The site on the prophage maintenance system killer protein from Pseudomonadota mixes nonpolar helical surface with charged side chains and exposed loop backbone. A binder must cover the nonpolar parts while replacing the hydrogen bonds that the polar groups otherwise make with water. All structures and changes in binding described here come from computation, not experiment.

Target sequence: MIDDELVALIHQTVLADEAGLKGRADMARLDGALSRIANWRQYENLEDIYEIAALYAQAIAKAHAFPDGNKRTALLTMLTYLDLQGISIAADQGLDDLIVSLAAGETDFKQLAETLRRLDKE

Starting binder, a nanobody: QVQLVESGGGLVQAGGSLRLSCAASGYTSSIAIMGWFRQAPGKEREGVAAMLLRSGMPLYADSVKGRFTISRDKGKNTVYLQMDSLKPEDTATYYCAAYEWPGFDNSTWHWGQGTQVTVSS

Modelled complex:
Amino acid sequence: MIDDELVALIHQTVLADEAGLKGRADMARLDGALSRIANWRQYENLEDIYEIAALYAQAIAKAHAFPDGNKRTALLTMLTYLDLQGISIAADQGLDDLIVSLAAGETDFKQLAETLRRLDKE
Amino acid sequence: QVQLVESGGGLVQAGGSLRLSCAASGYTSSIAIMGWFRQAPGKEREGVAAMLLRSGMPLYADSVKGRFTISRDKGKNTVYLQMDSLKPEDTATYYCAAYEWPGFDNSTWHWGQGTQVTVSS
Repeated sequence: MIDDELVALIHQTVLADEAGLKGRADMARLDGALSRIANWRQYENLEDIYEIAALYAQAIAKAHAFPDGNKRTALLTMLTYLDLQGISIAADQGLDDLIVSLAAGETDFKQLAETLRRLDKE
Repeated sequence: QVQLVESGGGLVQAGGSLRLSCAASGYTSSIAIMGWFRQAPGKEREGVAAMLLRSGMPLYADSVKGRFTISRDKGKNTVYLQMDSLKPEDTATYYCAAYEWPGFDNSTWHWGQGTQVTVSS
């Protein structure tokens, strides 16, 4: 599992400035989102790495754990998970638009996973 | 155990440069990310730069982009932080950090002892 410290580091890399206050409520929301991912993986016996990666993106984009940069943090966390699993996908593949659609509820993480699988095979 | 030893800190004038090194030793085969955090007196520790060791992809805090460069010497398990155009606000203790990813659960961070960087105006 990607831990909350790694997600927080990733968030620091996507900030345009450092004006946001840390919040214990922000870390609690992040820990809650990560716990829901772990529970979903166990309950659904989720083993597909593209689906797990997309689930990180969905959970972080919807958690509102940070004052700003939640969608960009979600994207980079997903790509980091794939890299830890041995898969590299370039960030400039239009994935940020997919994260927006995911956060709006227009798509789900399984649809995003299909796109990730296709991009990996290209 | 993984041990991380930083070096290269010091006192420098604003606008100057320093190069930090971090040598990893011990059991290092599961280390997947290496980088630096910093902590100034009275502040929380913050991330500065990191590298995903498999792909070589760098991550930089926005405050250091364009000024700091992370690099790696694969043959020596050593990462470097080249710090250019240093500012007084870069003054902090810099800690090397390594993220252990054993392939499933039980990821953990390993920390160095820290090296002081002081930037005078």

Numbering is sequential along each chain and follows no antibody scheme. Mutations are always in the binder, and each step is compared with the reference, the best design up to that point.

## Step 1

On a first pass, S55G, L59P, Y99N and F104Y together greatly weaken predicted binding. In CDR2 of the reference, S55 hydrogen-bonds to target D83 and L59 grazes target T13 and L76. In CDR3, Y99 rests on target L6 and F104 pairs its backbone with target M1. Glycine removes a hydroxyl, proline constrains the backbone and asparagine gives up an aromatic ring. Any of these could be costly, but the variant cannot be placed reliably on the target. The starting design remains the reference.

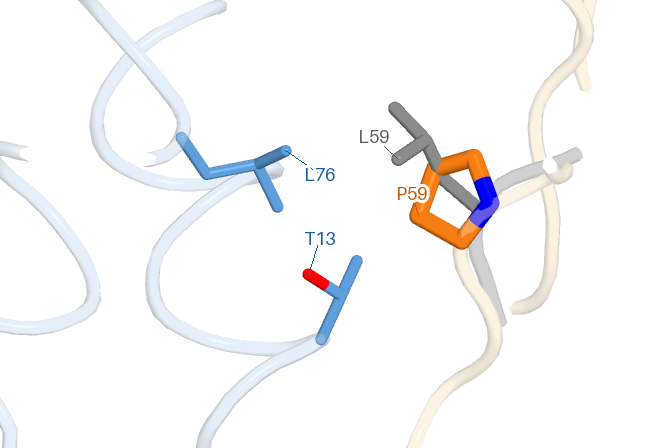
L59P near target T13 and L76, with the variant laid onto the earlier pose; in close-ups the old side chain is gray, the new one orange and target residues blue. Each close-up shows one of several predicted models, with close polar atoms joined by dashes; the description keeps to bonds found in a majority of the models.

## Step 2

The set L52A, R54K, Y99N and W101I merits attention for a large drop in predicted binding, and is discarded. Binder L52 lies against target D83. Binder R54 engages D83 through a salt bridge and a backbone hydrogen bond, contacts target G86 and hydrogen-bonds to target S88. Lysine keeps the charge but lacks the branched donor group of arginine. The other mutations shrink nonpolar surfaces, including W101, which covers target M1, I2, Y81 and L84. No dependable pose emerges to separate these effects.

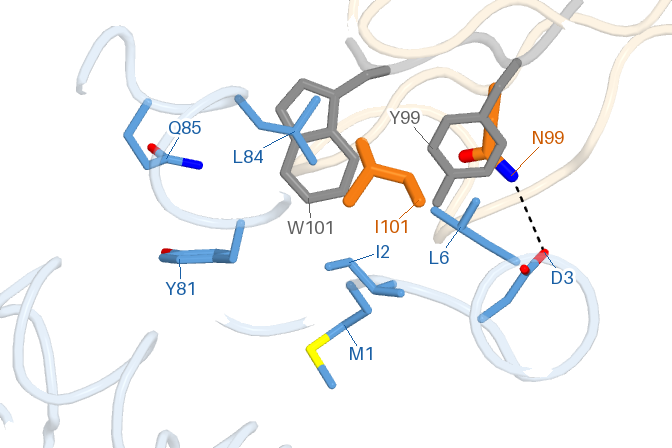
W101I and Y99N with target M1, I2, D3, L6, Y81, L84 and Q85.

## Step 3

With I33W, L52I, S55R and M57F, predicted binding falls steeply, and the reference stands. I33, in CDR1, sits against target L6, while M57 only brushes target L76. Tryptophan adds considerable bulk, and arginine replaces the small serine that bonds to target D83. Crowding is a plausible cause, although the variant's position is too uncertain to show it.

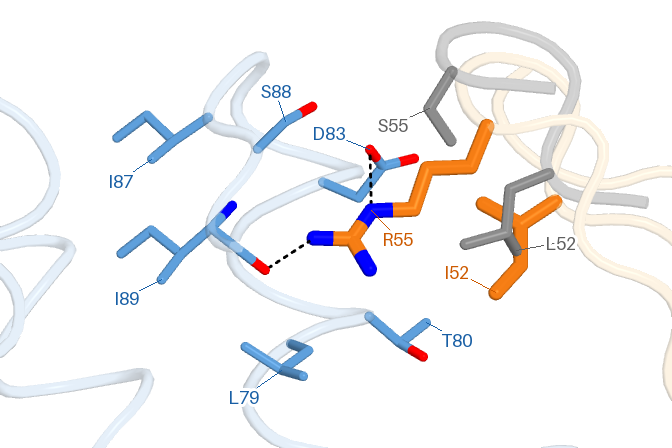
S55R and L52I near target T80, D83 and S88.

## Step 4

At first look, L52N, S55P, W101I and W109L are predicted to hurt binding badly, and none is kept. Binder W109 hydrogen-bonds to target D3 and lies across target E5 and L6, and leucine has no side-chain donor. Proline likewise removes the hydroxyl that serves target D83. Lost polar contacts and reduced nonpolar cover may both contribute, but the modelled complex is unreliable.

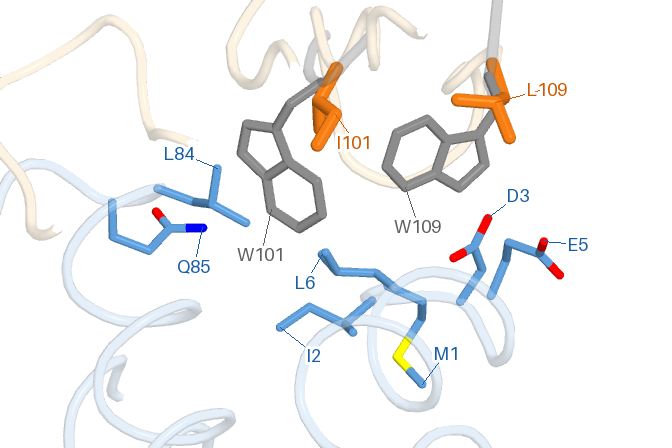
W101I and W109L near target M1, I2, D3, E5, L6 and L84, with the variant laid onto the earlier pose.

## Step 5

A32Y, I33L, W101Y and F104Q are worth examining, as they sharply impair predicted binding. Binder A32 just reaches target L84, so tyrosine may be too large there. I33L reshapes the contact with target L6, and W101Y shrinks the ring beside target M1 and I2. F104 bonds to target M1 through backbone, which glutamine could retain in principle. Without a credible pose the cause stays open, and the reference is unchanged.

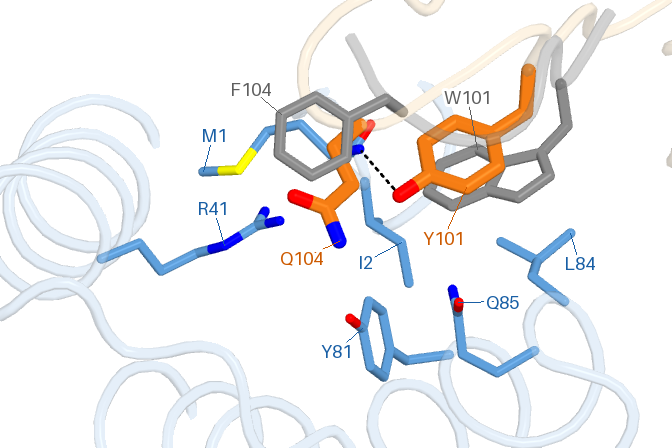
W101Y and F104Q with target M1, I2, R41, Y81, L84 and Q85.

## Step 6

Under L52F, G103N and F104Y, predicted binding goes down. Binder F52 keeps the contact with target D83 and extends to target T80, and Y104 preserves the backbone bond to target M1. N103 loses the faint contact of glycine with target Q85. These small differences do not explain the decline, though losing glycine's flexibility might strain CDR3. The set is dropped.

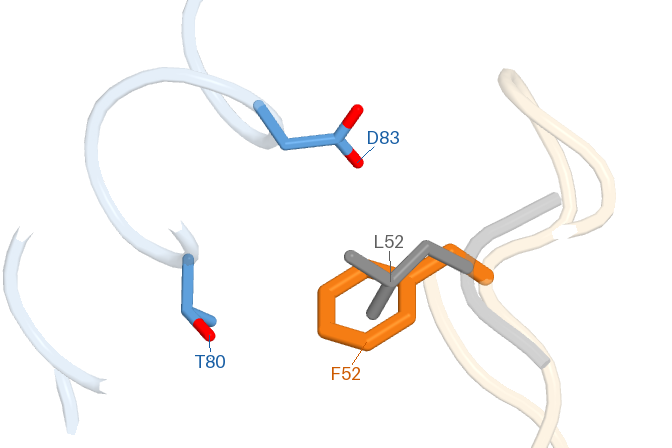
L52F beside target T80 and D83.

## Step 7

A quick assessment of R54G, Y99F and S107F suggests much weaker binding in the model, so the reference holds. Glycine removes the side chain with which R54 grips target D83 and S88. Y99F retains a ring that could meet target L6, while S107F removes a hydroxyl at a position that bonds to the backbone of target M1. Losing arginine is a reasonable suspect, but the mutations are confounded and no trustworthy pose results.

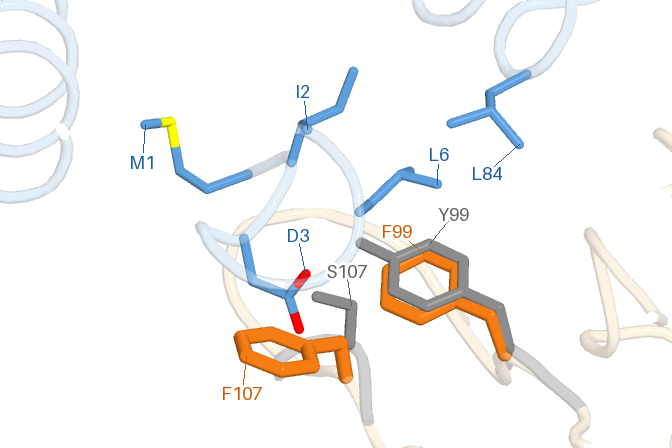
Y99F and S107F near target M1, I2, D3, L6 and L84, with the variant laid onto the earlier pose.

## Step 8

P58L merits attention because it improves predicted binding. Neither proline nor leucine holds a lasting target contact at this CDR2 position, but the neighboring L59 now settles against target T13. The effect therefore appears indirect: removing the proline ring may free the backbone to present L59 better. This variant becomes the reference.

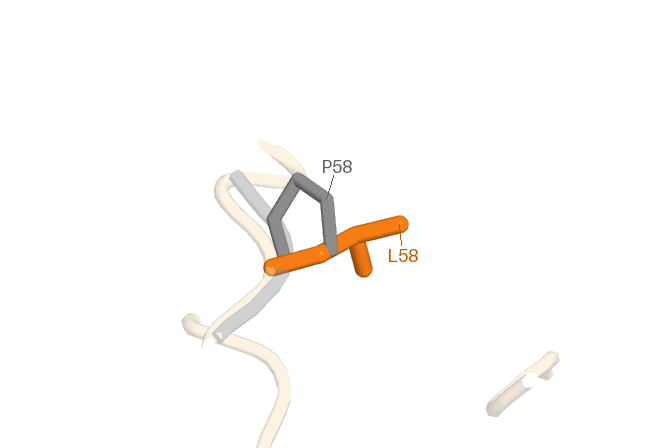
P58L, with no target residue close enough to be drawn.

## Step 9

With Y99E, W101I and S107F, predicted binding goes up, and all three are carried forward. Binder F107 exchanges serine's hydrogen bond to target M1 for packing against target M1, I2 and D3. E99 loses tyrosine's contacts with target M1 and L6, and I101 retains only a light touch on target L84. Phenylalanine may thus take over the nonpolar patch that W101 vacates.

The interface also shifts elsewhere. Binder L59 gains target L9 and I10, and framework F37 gains target E5, while binder D62, K65 and D105 lose hydrogen bonds to the backbone of target Q12, T13 and M1, respectively. No single mutation can be credited.

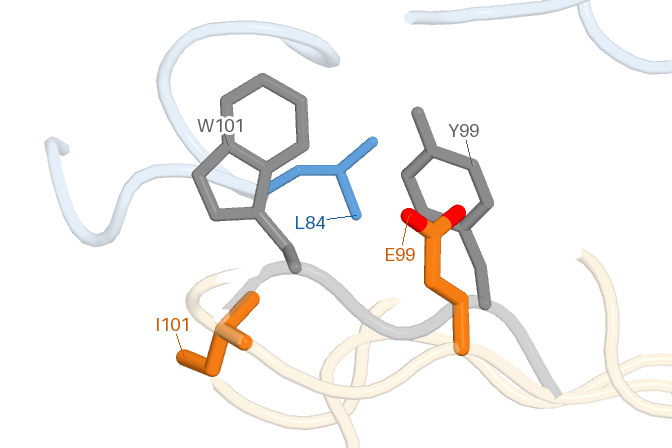
W101I and Y99E near target L84, with the old binder laid onto the new pose.

## Step 10

On a first pass, M57F, E99Y, I101W and W109K strengthen predicted binding, giving a new reference. Binder K109 forms salt bridges with target D3 and E5, where tryptophan offered a hydrogen bond to D3 and contact with L6. The restored Y99 supplies those same interactions, and removing glutamate may also ease repulsion from this acidic patch. F57 makes firm contact with target L76, which methionine only grazed. The restored W101 stays peripheral, near target L84 and Q85.

Elsewhere, binder F104 meets target E47 and binder D105 meets target R41, while I33 leaves target L6 and F107 leaves target D3. Better charge matching is a plausible contributor, but the gain belongs to the set.

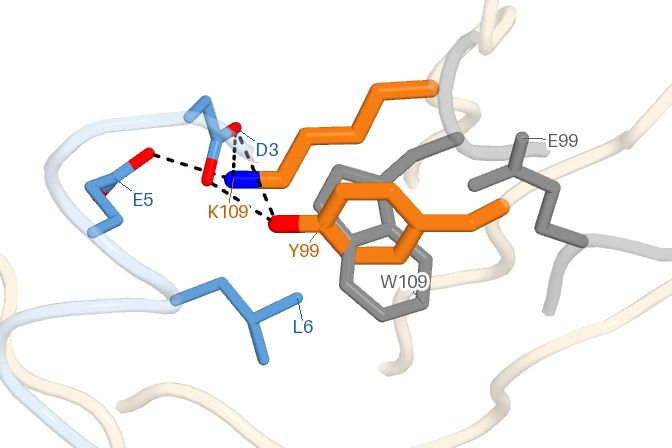
W109K and E99Y with target D3, E5 and L6.

## Step 11

F57K, L58I, F107S and K109W are worth examining, as they greatly impair predicted binding. Binder S107 regains its hydrogen bond to target M1 but gives up phenylalanine's packing against target M1, I2 and L84. W109 recovers its contacts with target D3, E5 and L6 at the cost of the salt bridges. K57 only skims target L76 and D83, and I58 loses leucine's faint contact with target T13.

Binder I33, F37 and D62 regain earlier contacts, but L52 leaves target T80 and L59 leaves target L9. The recovered interactions apparently do not offset the lost packing and charge pairing. The reference is retained.

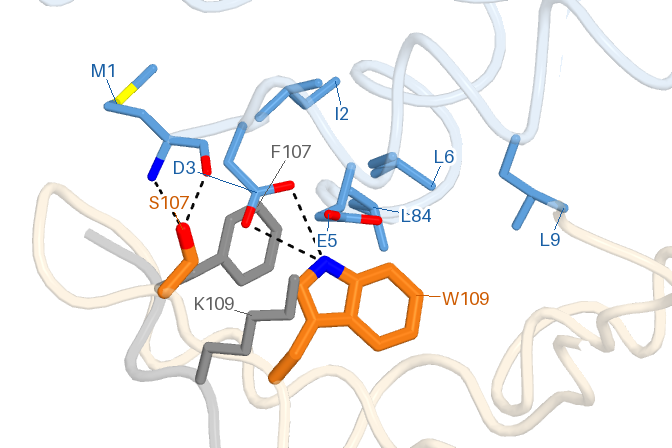
K109W and F107S with target M1, I2, D3, E5, L6, L9 and L84.

## Step 12

Under L52A, Y99I and F107E, predicted binding declines, and the set is not kept. Binder A52 loses target T80 and scarcely reaches target D83. I99 cannot hydrogen-bond to target D3 and only brushes target L6. E107 makes no persistent contact, consistent with a carboxylate being ill suited to the nonpolar patch at target M1, I2 and L84. Binder D105 also separates from target R41.

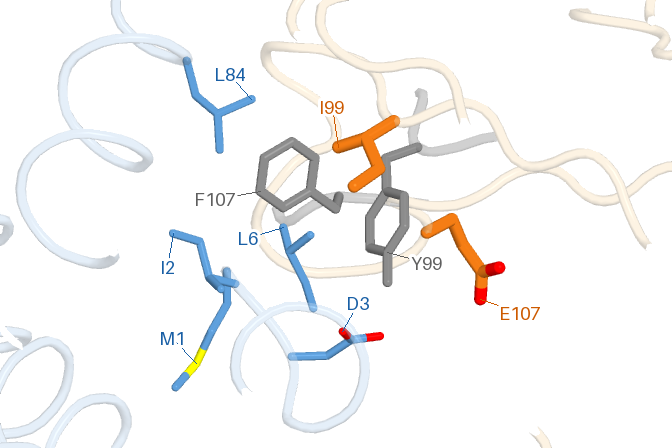
Y99I and F107E with target M1, I2, D3, L6 and L84.

## Step 13

A quick assessment of I33F, R54T and L59M shows a large loss of predicted binding, leaving the reference in place. Binder T54 is short and uncharged, and only a marginal contact with target D83 survives from arginine's network. M59 shifts from target L9, I10 and T13 to L6 and L9, while F33 contacts target L6 instead of L84. The lost polar network is the most conspicuous change, though the rearranged packing may also contribute.

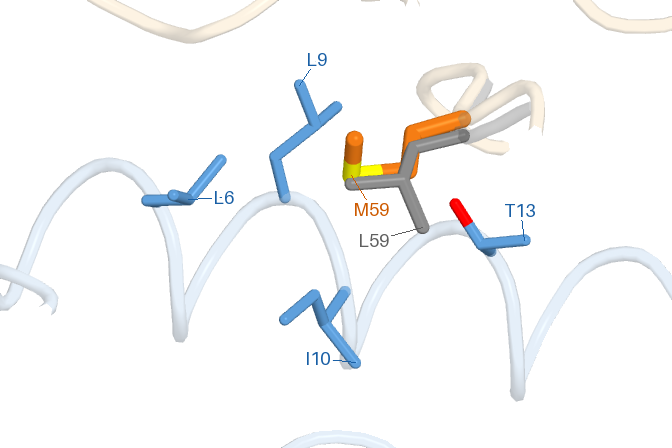
L59M with target L6, L9, I10 and T13.

## Step 14

L52N, N106Y, T108V and K109W merit attention for a steep fall in predicted binding, and are discarded. Tryptophan removes the charge that binder K109 pairs with target D3 and E5, and asparagine puts a polar amide where L52 lies against target T80 and D83. In the reference, N106 only grazes target M1 and T108 has no stable contact. The first two mutations are the likelier causes, but no reliable pose is available to confirm this.

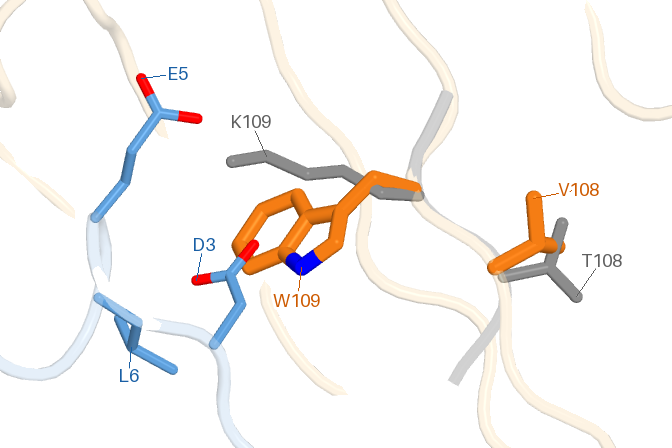
K109W and T108V near target D3, E5 and L6, with the variant laid onto the earlier pose.

## Step 15

With L59K, G103L and F107I, predicted binding drops sharply, and the reference stands. Lysine brings a charge to where L59 nestles against target L9, I10 and T13. Leucine replaces a flexible glycine near target Q85, and isoleucine offers less surface than F107 to target M1, I2 and L84. Each could be unfavorable, but the variant's placement is too uncertain to tell.

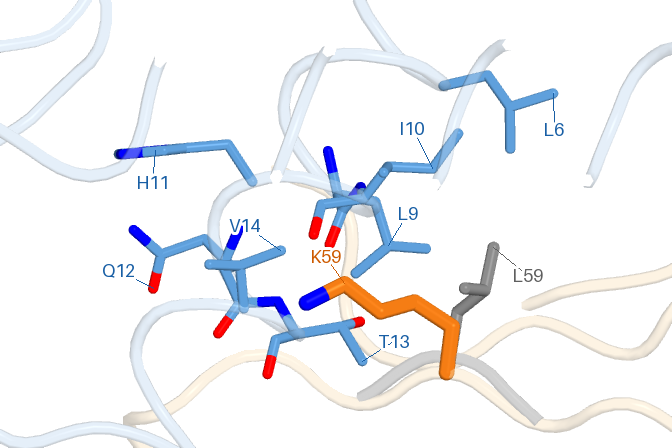
L59K near target L6, L9, I10 and T13, with the variant laid onto the earlier pose.

## The resulting design

The best design is the variant from step 10, which differs from the start by M57F, P58L, S107F and W109K. It is predicted to bind far better than the start, and its interface is modelled with confidence.

Sequence: QVQLVESGGGLVQAGGSLRLSCAASGYTSSIAIMGWFRQAPGKEREGVAAMLLRSGFLLYADSVKGRFTISRDKGKNTVYLQMDSLKPEDTATYYCAAYEWPGFDNFTKHWGQGTQVTVSS

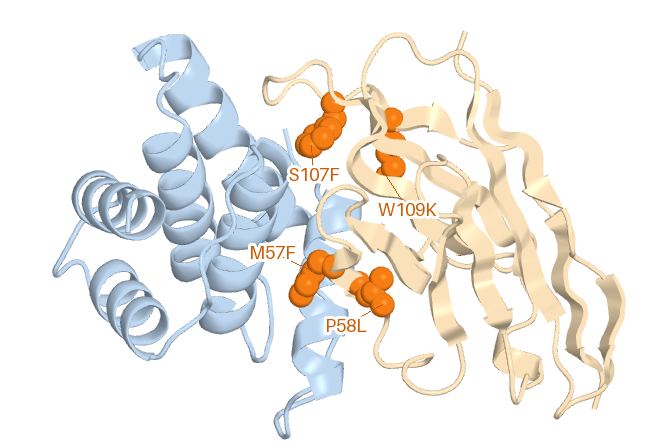
The whole final complex, with the target pale blue, the binder pale orange and side chains that differ from the start as orange spheres.

## What the target wants

The predictions favor nonpolar cover bordered by matched charges. In CDR3, they favor an aromatic F107 over target M1, I2 and L84, a cationic K109 beside target D3 and E5, and Y99, whose hydroxyl and ring suit target D3 and L6. Binder D105 adds a salt bridge to target R41. W101 appears less important once F107 is present.

In CDR2, the predictions favor R54 and the small donor S55 at target D83, with L52 against target T80, F57 against target L76 and L59 against target L9, I10 and T13. Leucine is preferred to proline at binder position 58, the only preference established by a lone mutation. The framework also participates, with binder R45, E46, D62 and K65 forming salt bridges to target E5, R24, K22 and D17, respectively.

The predictions disfavor sets that replace binder R54, S55, L52, L59 or G103, remove the charge of K109, or put smaller or charged residues in place of F57 and F107. Because these changes occur only in combination, each caution remains an inference.